User: The target is a DUF4158 domain-containing protein from Streptomyces, possibly just one domain of it: MARTPLDLDELVEHWTLLKDEQALVSGKRGATRLGLAVLLKFYTQYGRFPRNRAELPGEAVEFVARSVQVPASELWVRWSAGRRRCTGRGR

The starting binder is a nanobody, numbered sequentially along its chain: EVKLVESGGGLVQPGGSLRLSCAASGSTSKPILMGWYRQTPGKQRDLVADILIDGSTDYGDSVKGRFTISRDNTKNTVYLQMNSLKPEDTAVYYCYGYLPYSGLYWGQGTQVTVSS

Co-folded model of the target and the binder:
Amino acid sequence: MARTPLDLDELVEHWTLLKDEQALVSGKRGATRLGLAVLLKFYTQYGRFPRNRAELPGEAVEFVARSVQVPASELWVRWSAGRRRCTGRGR
Amino acid sequence: EVKLVESGGGLVQPGGSLRLSCAASGSTSKPILMGWYRQTPGKQRDLVADILIDGSTDYGDSVKGRFTISRDNTKNTVYLQMNSLKPEDTAVYYCYGYLPYSGLYWGQGTQVTVSS
């Protein structure tokens, strides 16, 4: 079943970086900062990492991207290239 | 209550090695991220290394190739193997962990001193 679009209340409630999270991601650079931010918010909601790209709502990624000042396109390019074999996989 | 307990620091000669450990206790949740920052007197703290629950790692530029971070999710413990130590690695090393709904936690710090 396709995921319904997120409204502003859901974005604010579930996809806004908290102060501790902002401090944590601010030490990262570029796409890693966006990637970590998105993973932190997803994990906080669902207790796991996303299994695939479809689980990441585009509206949420764009919302987070603006708050960390990294274009959302950098996440999608990295995600499309895949998570290769350097570490274990999120499940 | 969540606690981070650090161990493994000490005094070592340049070129030597140390292994730091940090165990998270007091929570049934596994930390999403665990890692180490260090504080040198008179300087800003800097990232040493951290590791996500899925095993993905990140390293500070000054330690890449010399330090290795790993974690044991069954013990909620993170390890930092520090090789080829230099005097500039002298610092207090602080463990940190991020848990969902609980936030960010810090250990009390362990001193690492690299000196002839």
């Amino acid at each position: 079943m396709a995921r319904t679009p997120l409204d502003l209340d859901e974005l604010v409630e579930h996809w806004t970086l908290l102060k501790d999270e902002q401090a944590l991601v601010s030490g990262k650079r570029g796409a890693t900062r966006l990637g970590l931010a998105v993973l932190l918010k997803f994990y906080t909601q669902y207790g796991r990492f996303p299994r695939n790209r479809a689980e990441l709502p585009g509206e949420a990624v764009e919302f987070v991207a603006r708050s960390v000042q990294v274009p959302a396109s950098e996440l999608w390019v990295r995600w499309s290239a895949g998570r290769r074999r350097c570490t274990g996989r999120g499940r | 209550e969540v606690k981070l307990v650090e161990s493994g620091g000490g005094l070592v000669q340049p070129g030597g090695s140390l292994r730091l450990s940090c165990a998270a206790s007091g929570s049934t949740s596994k930390p999403i991220l665990m890692g180490w920052y260090r504080q040198t007197p008179g300087k800003q703290r800097d990232l040493v290394a951290d590791i996500l629950i899925d095993g993905s790692t990140d390293y500070g530029d000054s330690v890449k190739g010399r330090f290795t971070i790993s974690r044991d999710n069954t013990k909620n413990t993170v390890y930092l193997q520090m090789n080829s130590l230099k005097p500039e690695d002298t610092a207090v090393y602080y463990c940190y962990g991020y848990l969902p709904y609980s936030g960010l936690y810090w250990g009390q710090g362990t001193q690492v001193t690299v000196s002839s």

Where does it sit?

Advisor: Its CDR loops cover the target's helical residues D20, E21, L24, L40, Y43 and T44, along with loop residues K28 and F49. All structures and binding effects here come from computation, not experiment. Each mutant is compared with the reference, the best design so far.

User: What do L33R in CDR1 and L104Q in CDR3 do?

Advisor: These leucines rest on target L24 and D20, respectively. Predicted affinity decreases, and no reliable pose emerges. A charge beside greasy L24 may be costly, though either edit could be responsible.

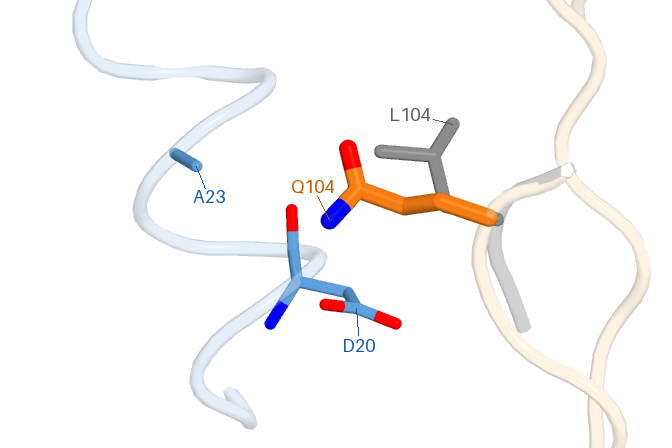
L104Q overlaid on the reference pose near target D20 and A23, with the old side chain gray, the new orange and the target blue. These views use one predicted model apiece and draw its polar contacts as dashes; only those that persist from model to model count as bonds in the text.

User: And L52F in CDR2 with G103R in CDR3?

Advisor: L52 lies against target F49, while G103 has no lasting contact. The mutant is less likely to bind, by the model, and its placement is uncertain. Both edits add bulk that may not fit.

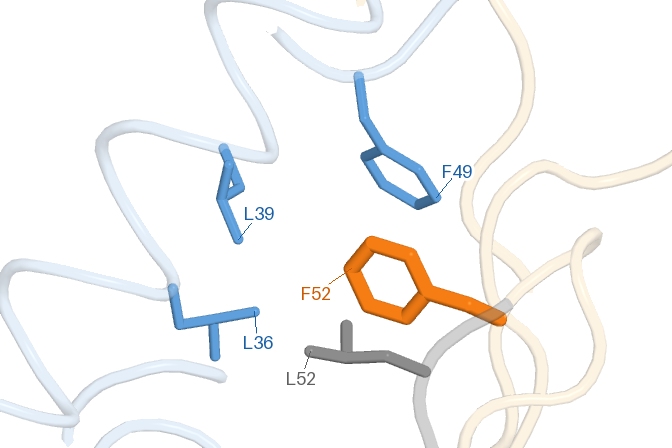
L52F with target L36, L39 and F49.

User: What about D54N and S56R in CDR2?

Advisor: D54 meets target F49, and S56 grazes target T87. Predicted affinity is essentially unchanged, so the reference stays. N54 keeps the F49 contact and R56 only brushes target L39, apparently adding little.

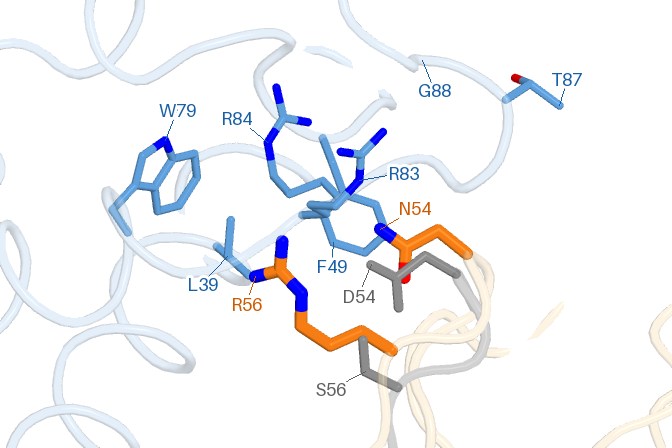
D54N and S56R with target L39, F49 and T87.

User: How does Y101A in CDR3 fare?

Advisor: Y101 leans on target T44 and hydrogen-bonds to its backbone. The mutant comes out ahead in the prediction and becomes the reference. A101 makes no steady contact, and binder I53 and Y98 lose their packing on target Y43 and E21, respectively. The contacts don't explain the gain.

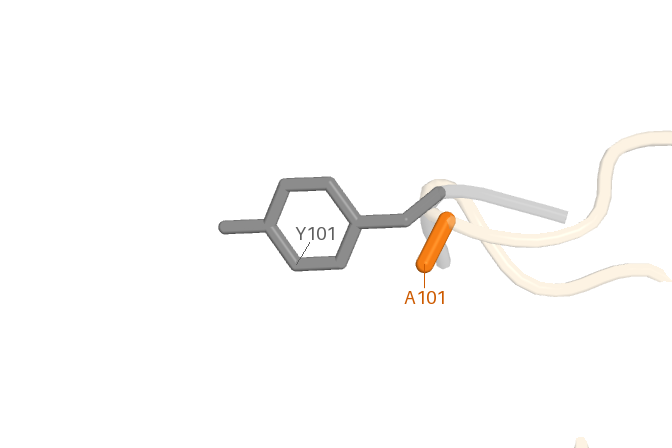
Y101A with the old binder overlaid on the new pose, and no target residue near enough to draw.

User: What happens with L33A?

Advisor: L33 now touches target L24 and L36. Predicted affinity is far lower, with no dependable pose. This lone edit suggests that leucine fills a hydrophobic space that alanine's methyl group cannot.

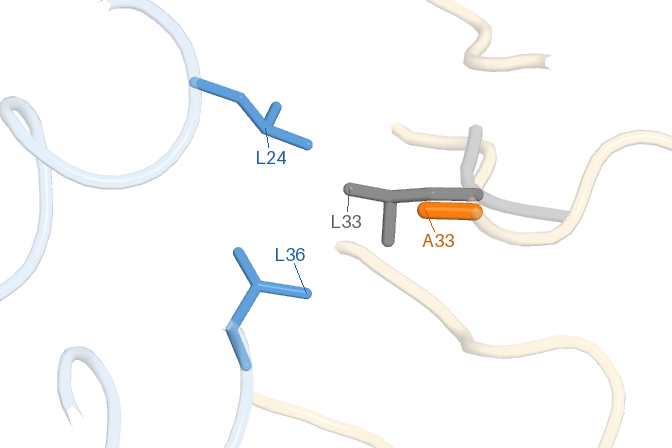
L33A with target L24 and L36.

User: And L52V?

Advisor: L52 sits against target F49. The mutant is expected to be a weaker binder. V52 only skims target T32, L36 and L39, and the pose moves. Binder I32 gains target L40 and binder S56 hydrogen-bonds to target R78, but binder D54 and Y96 leave target F49 and L24. Valine may be too short.

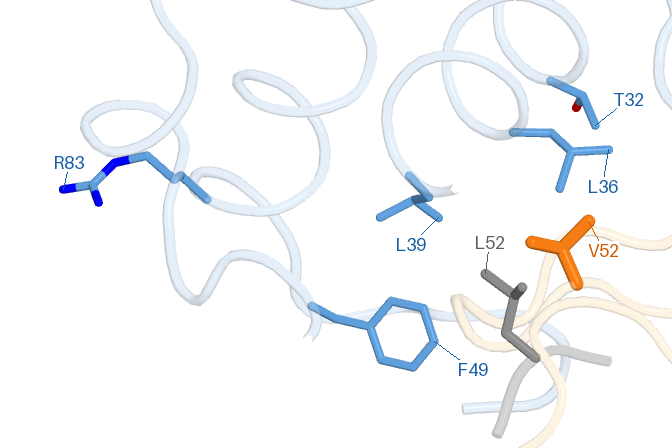
L52V with target T32, L36, L39 and F49.

User: What if L52F is paired with P100R in CDR3?

Advisor: L52 contacts target F49, and P100 target Y43. This mutant comes out far behind in the prediction, without a credible pose. Both mutants carrying F52 lose, hinting at crowding, but it never appears alone, and arginine may also suit this spot poorly.

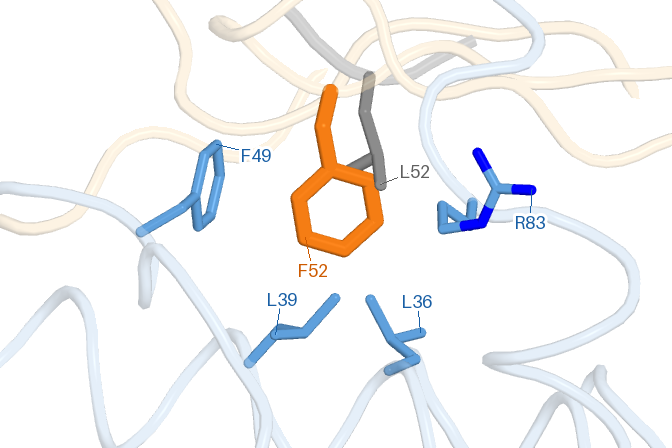
L52F with target L36, L39, F49 and R83.

User: How about Y96F and G103L in CDR3?

Advisor: Y96 rests on target L24, and G103 grazes target D20. Predicted affinity holds about level, leaving the reference in place. F96 keeps L24, so the hydroxyl seems dispensable, while L103 finds no steady partner. In a shifted pose, binder Y37 reaches target G27 and the backbone of target L24, and binder I53 replaces P100 on target Y43.

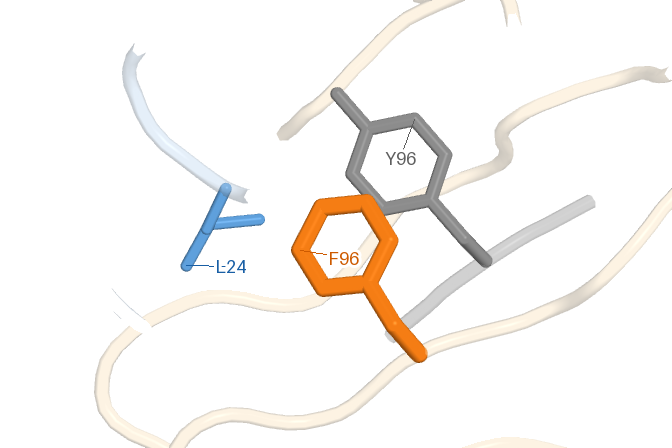
Y96F with target L24.

User: What do I53L in CDR2 and L104I do?

Advisor: I53 touches target F49, and L104 now touches target L24. Predicted affinity increases, and both edits are kept. I104 spans target D20 and L24, whereas L53 lightly meets target Y43 and F49, and binder P100 loses Y43. Isoleucine's branching may fit the helix better, though the edits aren't separated.

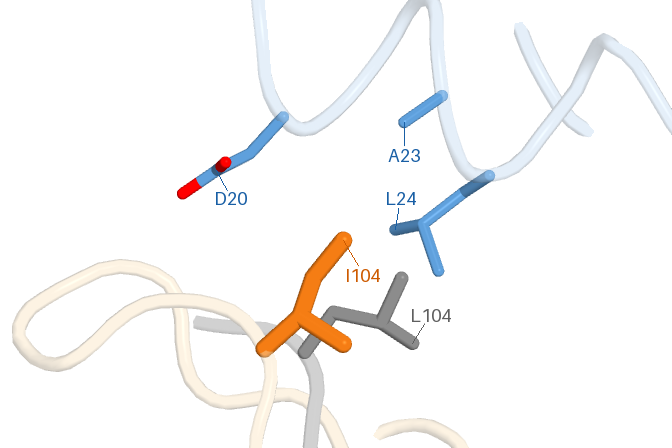
L104I with target D20, A23 and L24.

User: And D54N with S56F?

Advisor: D54 lies on target F49, and S56 has no regular partner. The mutant is expected to be a stronger binder and takes over as the reference. N54 retains F49, while F56 settles on target L39. Since D54N with R56 was neutral, this hydrophobic contact is a plausible cause, although the reference has changed since then.

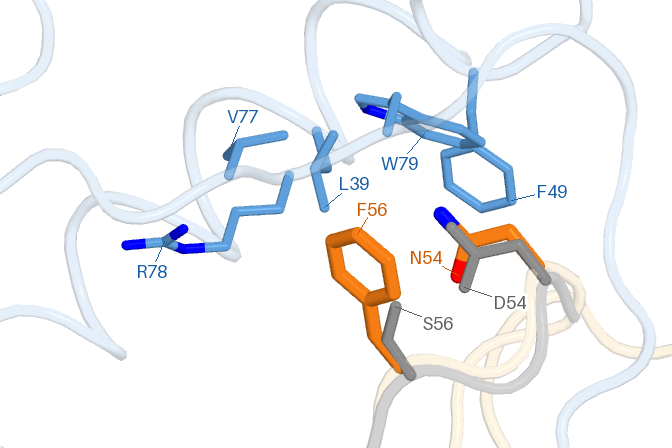
D54N and S56F with target L39, F49 and W79, the old binder overlaid on the new pose.

User: What about I32R in CDR1 with I104V?

Advisor: I32 nestles against target Y43 and F49, and I104 against target D20 and L24. Predicted affinity decreases sharply, and the pose is unresolved. Burying a charge among nonpolar groups could be to blame, as could shortening residue 104.

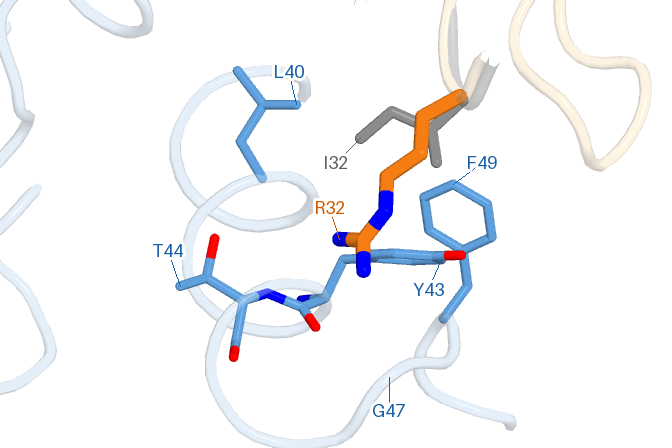
I32R overlaid on the reference pose near target L40, Y43 and F49.

User: How do G103D and I104Y fare?

Advisor: G103 brushes target D20, and I104 covers target D20 and L24. The mutant is much less likely to bind, by the model, which cannot place it confidently. Aspartate might be repelled by target D20 and E21, and tyrosine might be too large.

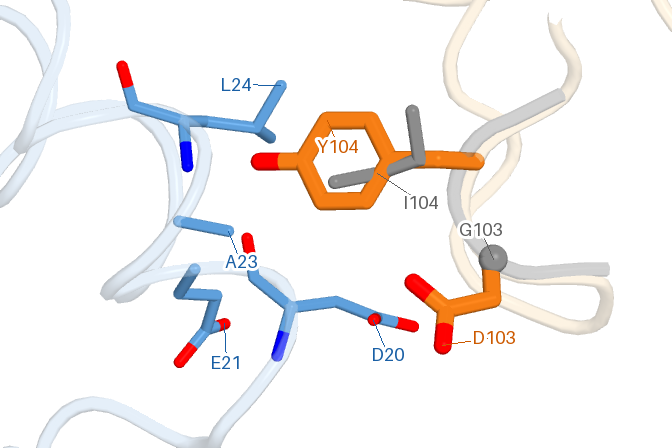
G103D and I104Y overlaid on the reference pose near target D20, E21 and L24.

User: And D50S in CDR2 with Y98S in CDR3?

Advisor: D50 forms a salt bridge with target K28, and Y98 lies across target L24 and L40. The mutant is expected to be a far weaker binder, and no trustworthy pose appears. Losing the charge pair, the ring or both probably accounts for it.

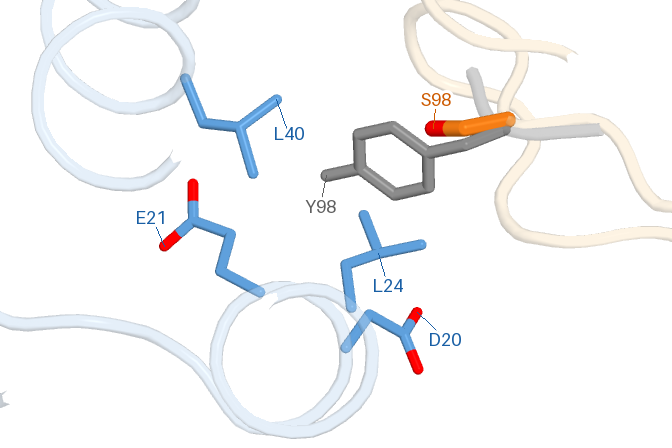
Y98S overlaid on the reference pose near target E21, L24 and L40.

User: What happens with N54H and I104L?

Advisor: N54 contacts target F49, and I104 target D20 and L24. Predicted affinity is much lower. H54 still meets F49, while L104 touches D20 and hydrogen-bonds to it through the backbone, but loses L24. That fits a preference for isoleucine, yet hardly explains so large a drop, and histidine may contribute.

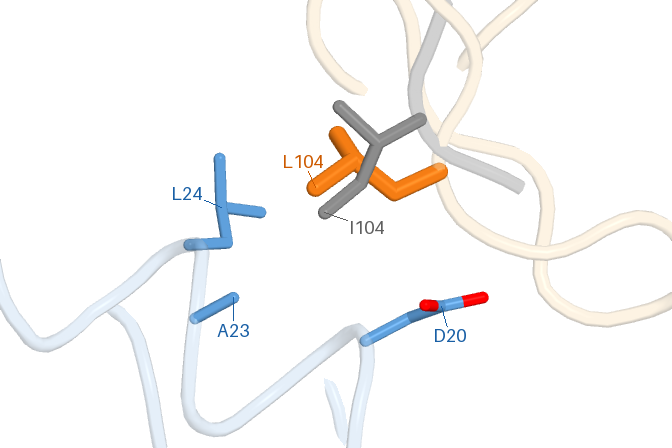
I104L with target D20, A23 and L24.

User: How about P100V and A101H?

Advisor: Neither P100 nor A101 holds a steady contact in the reference. Predicted affinity is higher, and this mutant is carried forward. V100 presses on target Y43 and T44, and H101 grazes T44. As the pose shifts, binder I32 gains target L40, binder Y98 touches and hydrogen-bonds to target E21, and binder L52 leaves target F49. Replacing rigid proline may let CDR3 seat better, but the edits share the credit.

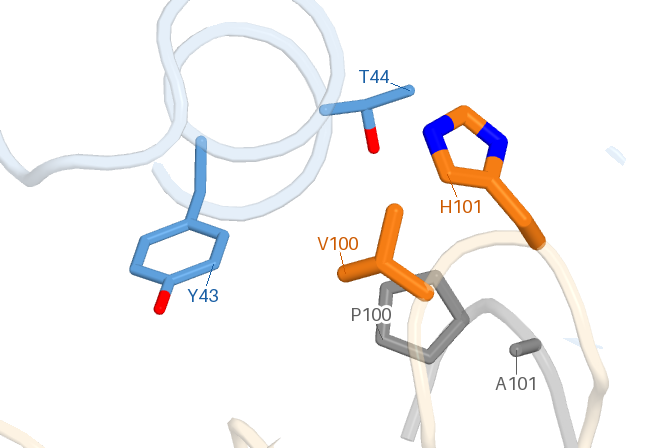
P100V and A101H with target Y43 and T44.

User: And L53V with G103V?

Advisor: L53 now lies on target Y43 and F49, and G103 skims target D20. The mutant comes out behind in the prediction. Both valines keep those contacts and binder L52 regains target F49, but two hydrogen bonds vanish: binder Y98 to target E21, and binder I104's backbone to target D20. Replacing flexible glycine may strain CDR3, though leucine was tolerated there earlier and V53 could matter too.

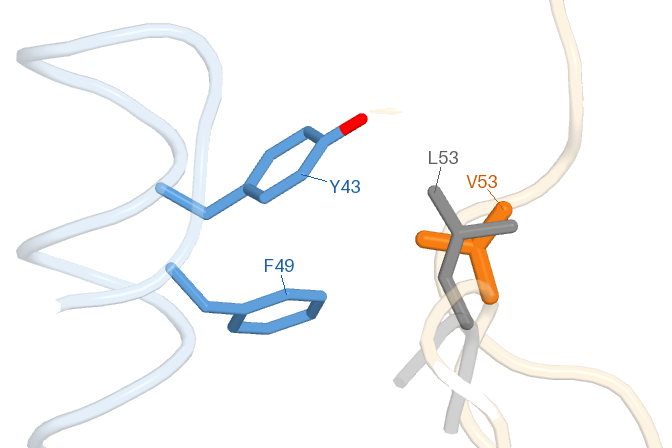
L53V with target Y43 and F49.

User: Which design is best overall?

Advisor: The one combining I53L, D54N, S56F, P100V, Y101H and L104I. Its predicted affinity is far higher than the starting binder's, and its interface is confidently modelled: EVKLVESGGGLVQPGGSLRLSCAASGSTSKPILMGWYRQTPGKQRDLVADILLNGFTDYGDSVKGRFTISRDNTKNTVYLQMNSLKPEDTAVYYCYGYLVHSGIYWGQGTQVTVSS

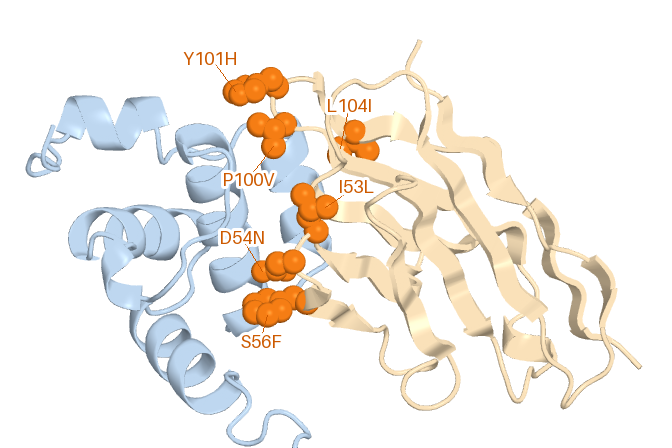
The final complex, with the target pale blue, the binder pale orange and side chains that differ from the start as orange spheres.

User: So what does this target want from a binder?

Advisor: The predictions favor a close-fitting hydrophobic center with polar contacts around it. Binder L33, Y96, Y98 and I104 gather around target L24, while binder I32, L53 and V100 cover the patch of target L40, Y43, T44 and F49. The clearest preferences, each from a lone edit, are leucine over alanine at 33 and over valine at 52, which ends up on target L36. Position 96 takes either tyrosine or phenylalanine. F56 arrives with a predicted gain, though its contact with target L39 does not persist.

At the rim, the favored design pairs binder D50 and D58 with target K28, and hydrogen-bonds binder Y98 and the backbone of I104 to target E21 and D20, respectively.

The predictions disfavor shrinking the central leucines. Less certainly, since these edits come in pairs, they argue against arginine at 32, 33 or 100, large rings at 52 or 104, charges at 103, and serines at 50 and 98.